# Reshaping a helical minibinder against a Lysinibacillus phage portal protein

A phenylalanine on a strand, flanked by loops rich in acidic residues, marked this site on a phage portal protein from Lysinibacillus. The sequence used may represent just one domain. All structures and binding outcomes here were computed, and none was measured.

Target sequence: MRTLYKIDENGFMLYGEEIFLLEDELTPDDGIYVGKPLPTNELGHQLPFQKIKWDGTQWIEGETEEEKNEREAQQLLESLKPSPNEIANAELEIKIVTMLTELEVIQ

Starting minibinder, 92 residues: SELERLVRRLVRQVRRRIRRPEFDPADARALEQAADELERALRGGSLRELRRAYRHFQRVKGPIAQKGPPPRRFAMSMRSLFRAIAEALDAQ

Folding the sequences together gives this model.
Amino acid sequence: MRTLYKIDENGFMLYGEEIFLLEDELTPDDGIYVGKPLPTNELGHQLPFQKIKWDGTQWIEGETEEEKNEREAQQLLESLKPSPNEIANAELEIKIVTMLTELEVIQ
Amino acid sequence: SELERLVRRLVRQVRRRIRRPEFDPADARALEQAADELERALRGGSLRELRRAYRHFQRVKGPIAQKGPPPRRFAMSMRSLFRAIAEALDAQ
Repeated sequence: MRTLYKIDENGFMLYGEEIFLLEDELTPDDGIYVGKPLPTNELGHQLPFQKIKWDGTQWIEGETEEEKNEREAQQLLESLKPSPNEIANAELEIKIVTMLTELEVIQ
Repeated sequence: SELERLVRRLVRQVRRRIRRPEFDPADARALEQAADELERALRGGSLRELRRAYRHFQRVKGPIAQKGPPPRRFAMSMRSLFRAIAEALDAQ
């Protein structure tokens, strides 16, 4: 059994299209496949890539600095969005203030 | 057998996954048909047919997973299961 990873024309690994080729099977002709194992740390854990890319010799990080900056900016913006609980609490507070105003308690 | 146990686990996990309401119905049908072929080949006892059904399943699954990746934990579990089945088929 051999593990083969499918890559696109730019060398990026196509997630989910890895195949486990039986001993008597030939490499498929429907794409470009790489048999080199994904790199691991000293404990055997896969290295944390954002975009796994084959450079012709090894697996590398293919995320650009610009893409990283945009991803981090988007993550920051997403973390600033109110949670469902925060939205629900704000709606409740508005309802309470509105009700108190209608009863002339806050006026 | 270990091969039979592994294939049944694959079929069970795939059938559970494709029944989620957010799963694309056309993709669900394709995966269910491929899983049914695996199960039939297993019941028939033909190693050649089981190898063929397993390869077909991988060909159906790849593009579906590529366009809509599952959660990482599920993907890692399924990768391990595919590897184990391939190893068991080679050992026959």

The binder approached through helices 3 and 4 and their connecting loop. Helix 3 ran past target residues from Leu14 to Glu25, while helix 4 lay mainly against Met1, Phe20 and Leu22. In each round a script mutated the parent sequence, meaning the best design up to that point.

## Round 1

Gln58→Leu with Pro69→Leu was predicted to be severely damaging, and no reliable complex emerged. Gln58, on helix 3, had hydrogen-bonded to the backbone of target Phe20, which a leucine side chain cannot do. Pro69, in the loop, had rested against target Tyr15. Either mutation could have been responsible.

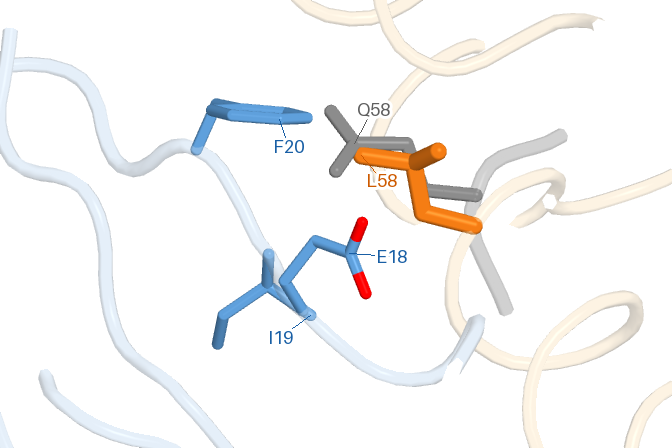
Gln58→Leu near target Glu18, Ile19 and Phe20, with the old side chain gray, the new one orange and target residues blue. Only one of the repeated predictions is pictured each time, with dashes for its possible hydrogen bonds; the discussion ignores those that don't recur across predictions.

## Round 2

With Gln58→Ile and Ala86→Gly, predicted affinity was far lower. The binder could not be placed with confidence. Position 58 had again become nonpolar, while glycine removed a methyl group lying against target Met1 and may have loosened helix 4.

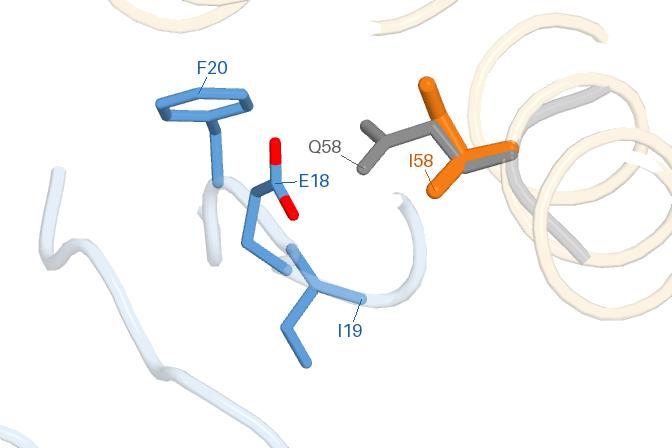
Gln58→Ile laid onto the parent's pose, near target Glu18, Ile19 and Phe20.

## Round 3

Ala65→Ile with Gly68→Ser was predicted to be beneficial and became the parent sequence. On helix 3, isoleucine extended alanine's contact with target Gly16 to include Tyr15. Binder Lys61 gained a hydrogen bond to the target's Glu18 backbone, although Gln66 left target Glu17 and Pro70 left Tyr15. Ser68, like the glycine, made no lasting contact, but may have stiffened its loop. The two contributions could not be separated.

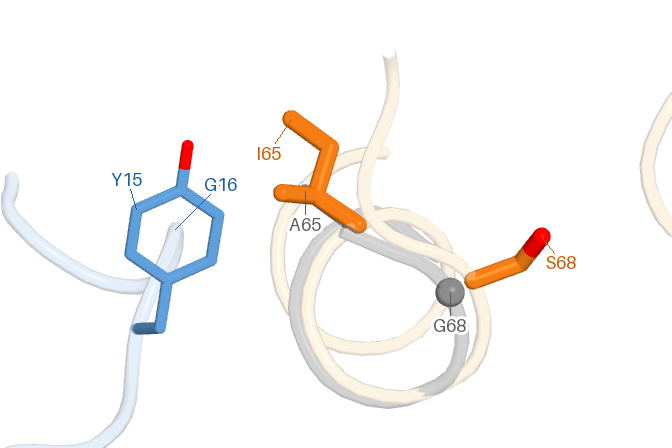
Ala65→Ile and Gly68→Ser, with target Tyr15 and Gly16.

## Round 4

The Arg51→Val, Phe82→Tyr variant was expected to be a much weaker binder, and its pose was uncertain. Arg51, on helix 3, had both lain against target Leu22 and formed a salt bridge with Asp24; valine lacks the reach and the charge. On helix 4, tyrosine added a hydroxyl to a ring that had met target Phe20, perhaps unfavorably.

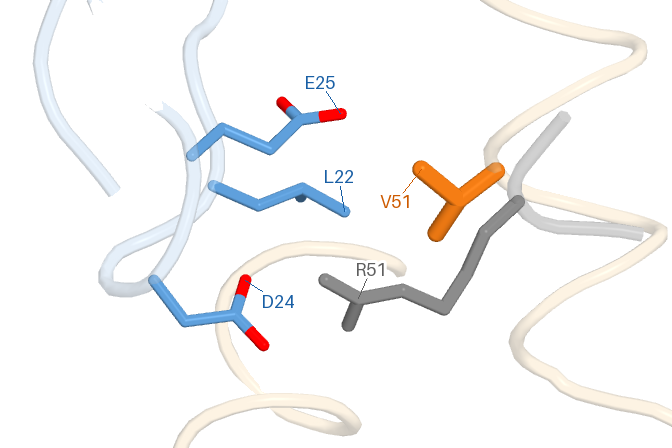
Arg51→Val superposed on the parent's pose, with target Leu22, Asp24 and Glu25.

## Round 5

Arg55→Asp and Glu87→Gly together were predicted to be strongly deleterious. No dependable pose was found. Arg55, on helix 3, had paired with target Glu25 and hydrogen-bonded to the Phe20 backbone, so aspartate could have replaced attraction with repulsion. Glycine meanwhile removed the helix 4 side chain's contact with target Met1.

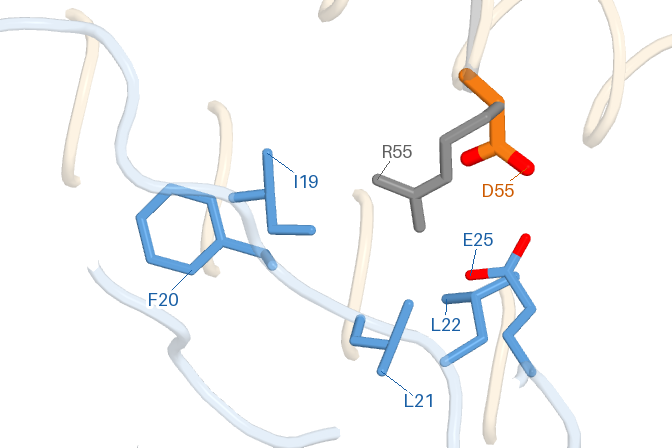
Arg55→Asp laid onto the parent's pose, beside target Ile19 through Leu22 and Glu25.

## Round 6

Gln58→Ser with Asp90→Asn was predicted to be neutral, and the parent stayed. Serine lost the hydrogen bond to target Phe20 and only grazed Ile19. On helix 4, Asn90 removed a negative charge near target Glu23 and kept the bond to its backbone, but released Met1.

Elsewhere, binder Tyr54 met target Leu22 and Gln66 regained Glu17, while Arg55 lost its salt bridge and Lys61 its backbone bonds. Gln58's hydrogen bond therefore seemed dispensable here, making its loss an incomplete explanation for rounds 1 and 2.

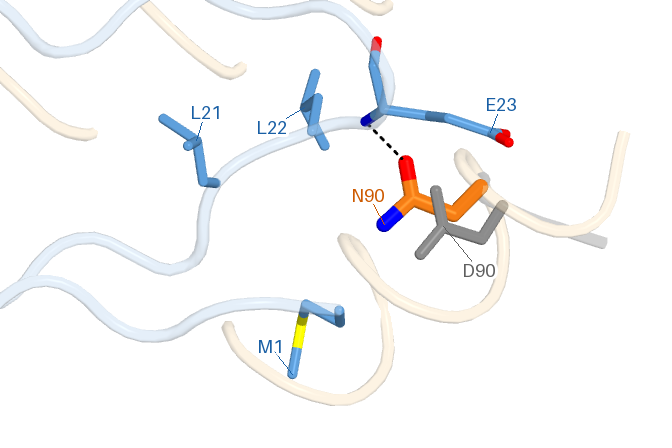
Asp90→Asn with the old binder laid onto the new pose, near target Met1, Leu21, Leu22 and Glu23.

## Round 7

Predicted affinity was essentially unchanged by Arg59→Lys and Ala75→Trp, so neither was kept. Position 59, on helix 3, gave up a marginal contact with target Asp30. Where Ala75 on helix 4 had brushed target Tyr15, tryptophan covered Tyr15, Gly16 and Glu18 and hydrogen-bonded to Glu18. Binder Gln66 also gained a backbone bond to Tyr15. The contacts did not explain why this brought no advantage.

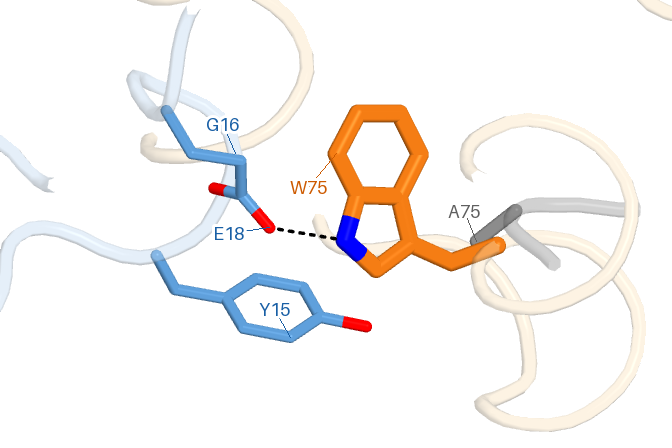
Ala75→Trp beside target Tyr15, Gly16 and Glu18.

## Round 8

Arg59→Lys with Asp90→Glu was predicted to be tolerated, without displacing the parent. Lysine just reached target Asp30, as arginine had. Glu90 preserved the hydrogen bonds to the backbones of target Met1 and Glu23, and no longer crowded Glu23's charge, but lost its packing against Met1. Those effects may have balanced.

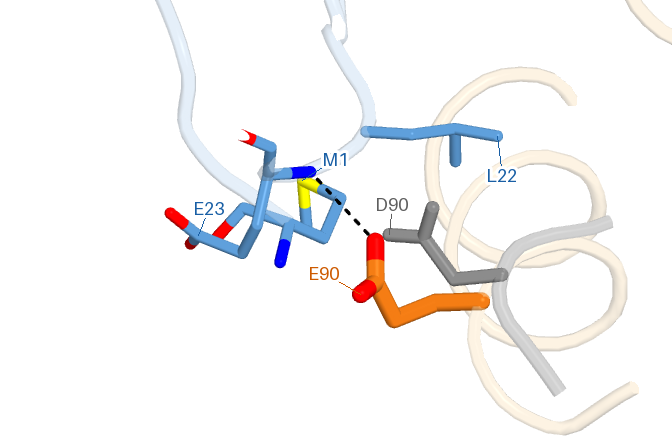
Asp90→Glu with target Met1, Leu22 and Glu23.

## Round 9

The Pro69→Ala, Ala86→Leu variant was predicted to bind far worse. Its placement was unresolved. Alanine removed the proline ring from beside target Tyr15. Ala86 had sat just within reach of target Met1, Phe20 and Leu22, in a space that may have been too tight for leucine.

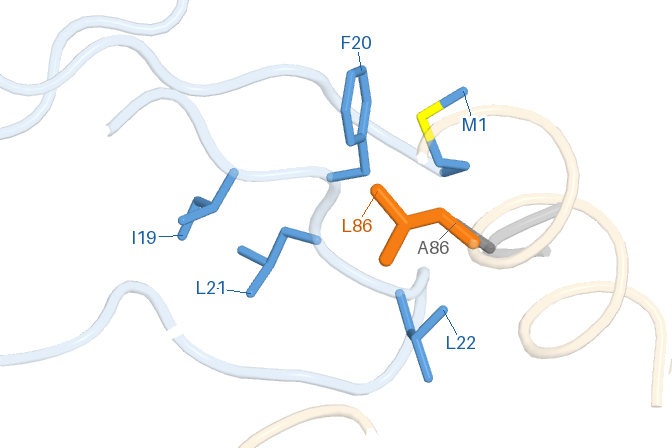
Ala86→Leu superposed on the parent's pose, with target Met1 and Ile19 through Leu22.

## Round 10

Pro63→His with Glu87→Phe was predicted to be highly damaging, and gave no trustworthy complex. Pro63, on helix 3, had scarcely reached target Glu17, though replacing it could have altered the helix's shape. Glu87 had lain against target Met1, where a rigid aromatic ring may have fitted less well than a flexible polar chain.

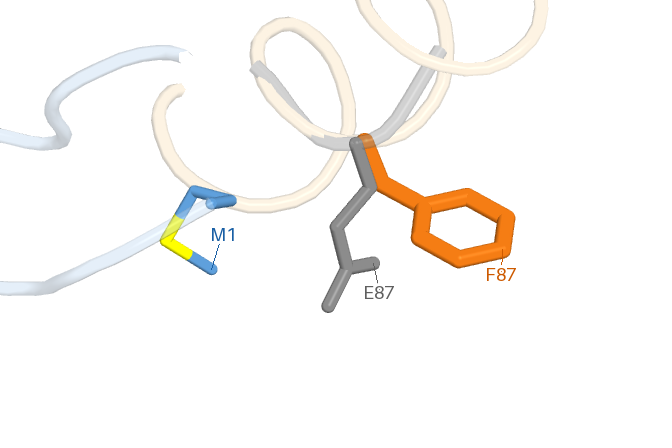
Glu87→Phe laid onto the parent's pose, next to target Met1.

## Round 11

For Arg51→Phe with Ala86→Val, predicted affinity was again much lower. The modelled arrangement was unreliable. Phenylalanine could not reproduce the salt bridge to target Asp24, and branched valine is both bulkier than alanine and less suited to a helix. Glycine, leucine and valine at position 86 had all accompanied large predicted losses, suggesting a preference for alanine, although none was tested alone.

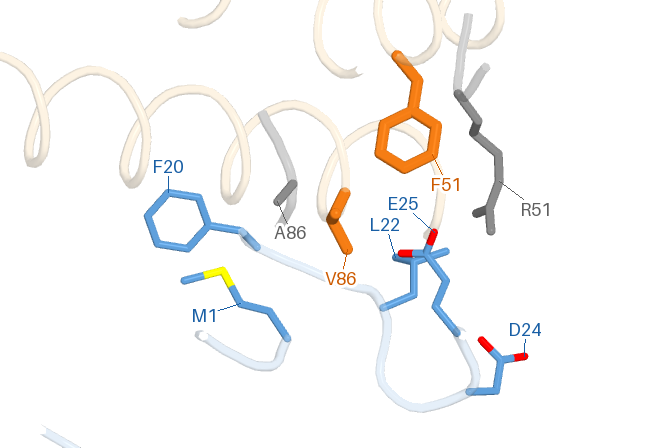
Arg51→Phe and Ala86→Val, with target Met1, Phe20, Leu22, Asp24 and Glu25.

## Round 12

Pro69→Lys with Arg79→Glu was predicted to be neutral and was not carried forward. Lysine still lay against target Tyr15, so proline was not obligatory. On helix 4, Glu79 replaced a salt bridge to target Glu18 with a close like charge, yet retained contact with Phe20. Binder Gln66 regained target Glu17. Packing at position 79 may have mattered more than charge, unless lysine compensated.

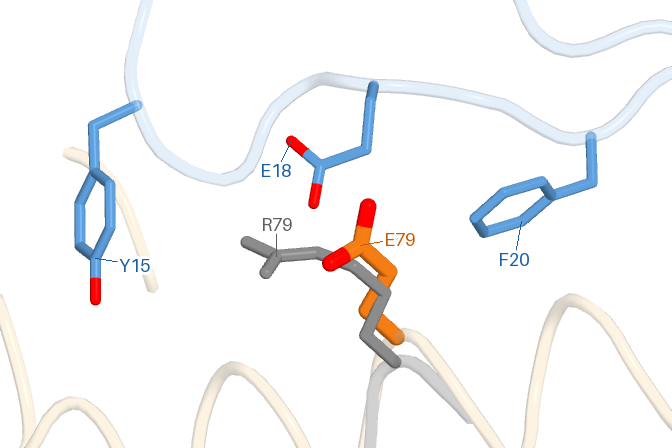
Arg79→Glu among target Tyr15, Glu18 and Phe20.

## Round 13

The Arg79→Val, Glu87→Leu variant was expected to be a far weaker binder. No convincing pose was obtained. Since charge reversal at position 79 had been tolerated, losing the salt bridge to target Glu18 seemed insufficient, though valine might have fallen short of Phe20. Replacing Glu87, beside target Met1, was also a suspect, being shared with rounds 5 and 10.

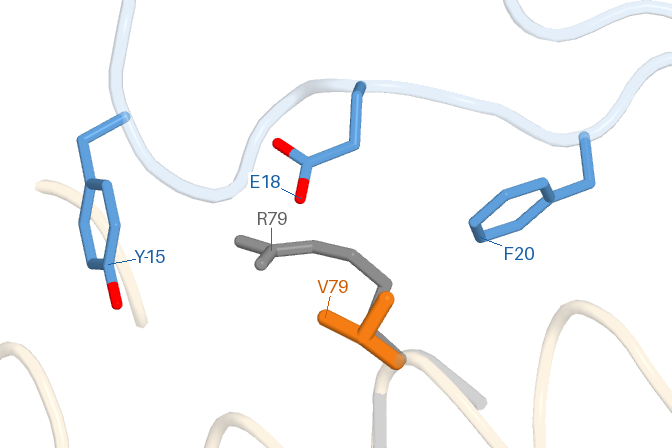
Arg79→Val superposed on the parent's pose, with target Tyr15, Glu18 and Phe20.

## Round 14

Gln66→Arg with Arg72→Ala was predicted to be advantageous, giving a new parent sequence. On helix 3, glutamine had rested on target Leu14. Arginine kept that contact, extended along Tyr15 and Glu17, and formed a salt bridge with Glu17. A long, positive side chain plausibly suited this mixed greasy and acidic patch. Position 72, on helix 4, made no persistent contact before or after, though an indirect contribution remained possible.

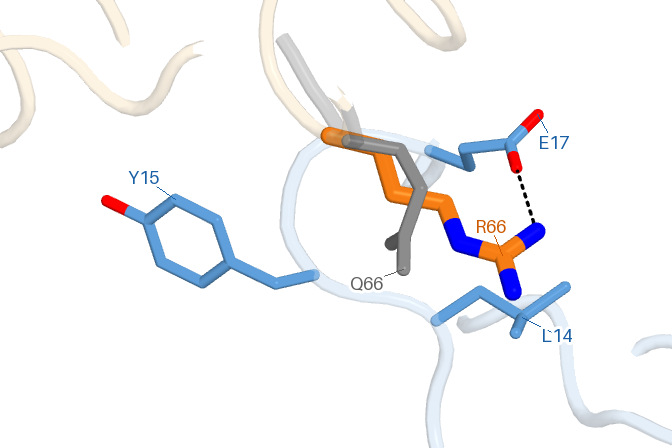
Gln66→Arg against target Leu14, Tyr15 and Glu17.

## Round 15

With Ile65→Ala and Phe82→Leu, the design was predicted to bind better, and both were kept. The restored alanine only skimmed target Tyr15 and Gly16, and binder Lys61 lost its bond to the target's Glu18 backbone. Leu82 met target Phe20 as phenylalanine had, perhaps fitting more comfortably, but the contacts did not account for the gain. Isoleucine was evidently unnecessary in this background, raising the possibility that Ser68 had helped in round 3.

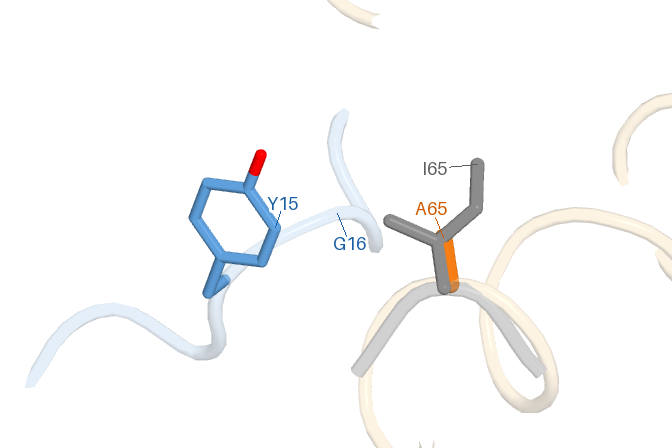
Ile65→Ala beside target Tyr15 and Gly16.

## Round 16

Gln13→Arg with Gly62→Ser was predicted to be deleterious, so the parent stood. Position 13, on helix 1, had no stable target contact in either form. Gly62, on helix 3, had grazed target Gly16 and Glu17. Serine pressed against Glu17, while binder Gln58 lost contact with target Ile19, suggesting that the added side chain nudged the helix away.

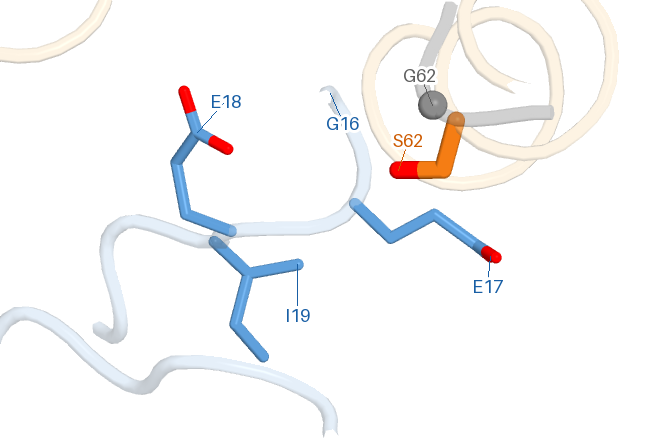
Gly62→Ser near target Gly16, Glu17, Glu18 and Ile19.

## What this target wants from a binder

The best design came from round 15. It carried Gln66→Arg, Gly68→Ser, Arg72→Ala and Phe82→Leu, had a confidently modelled interface, and was predicted to bind far better than the starting design.

Final sequence: SELERLVRRLVRQVRRRIRRPEFDPADARALEQAADELERALRGGSLRELRRAYRHFQRVKGPIARKSPPPARFAMSMRSLLRAIAEALDAQ

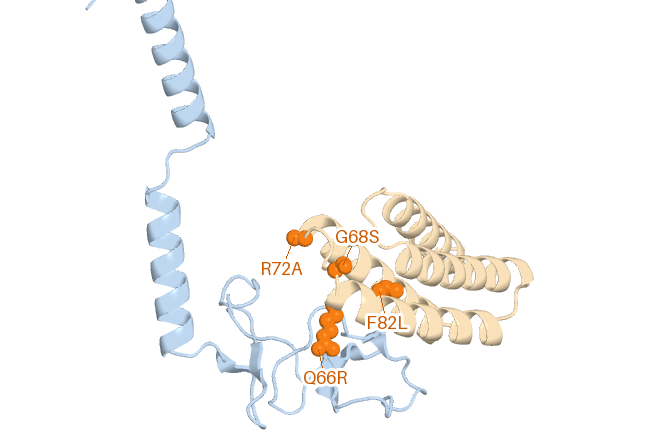
The final complex, with the target pale blue, the binder pale orange and side chains differing from the start as orange spheres.

The predictions favored long, positive side chains where the target offered a leucine near an acid: binder Arg51 across Leu22 and Asp24, and Arg66 across Leu14 and Glu17. Between them, binder Gln58 and Lys61 hydrogen-bonded to the target backbone at Phe20 and Gly16, while Pro69 met Tyr15, a role lysine could also fill.

On helix 4, the predictions favored nonpolar packing. Binder Leu82 and the long side chains of Arg79 and Arg83 covered target Phe20, with Leu89 on Leu22. Binder Arg83, Ala86 and Glu87 surrounded target Met1. Position 90 accepted aspartate, asparagine or glutamate, each bonding to the backbone of target Glu23.

They argued against replacing Arg51, Ala86 or Glu87 with the residues tried, against nonpolar residues at 58 or an acid at 55, and against enlarging Gly62. Because mutations always came in pairs, each of these preferences remained an inference.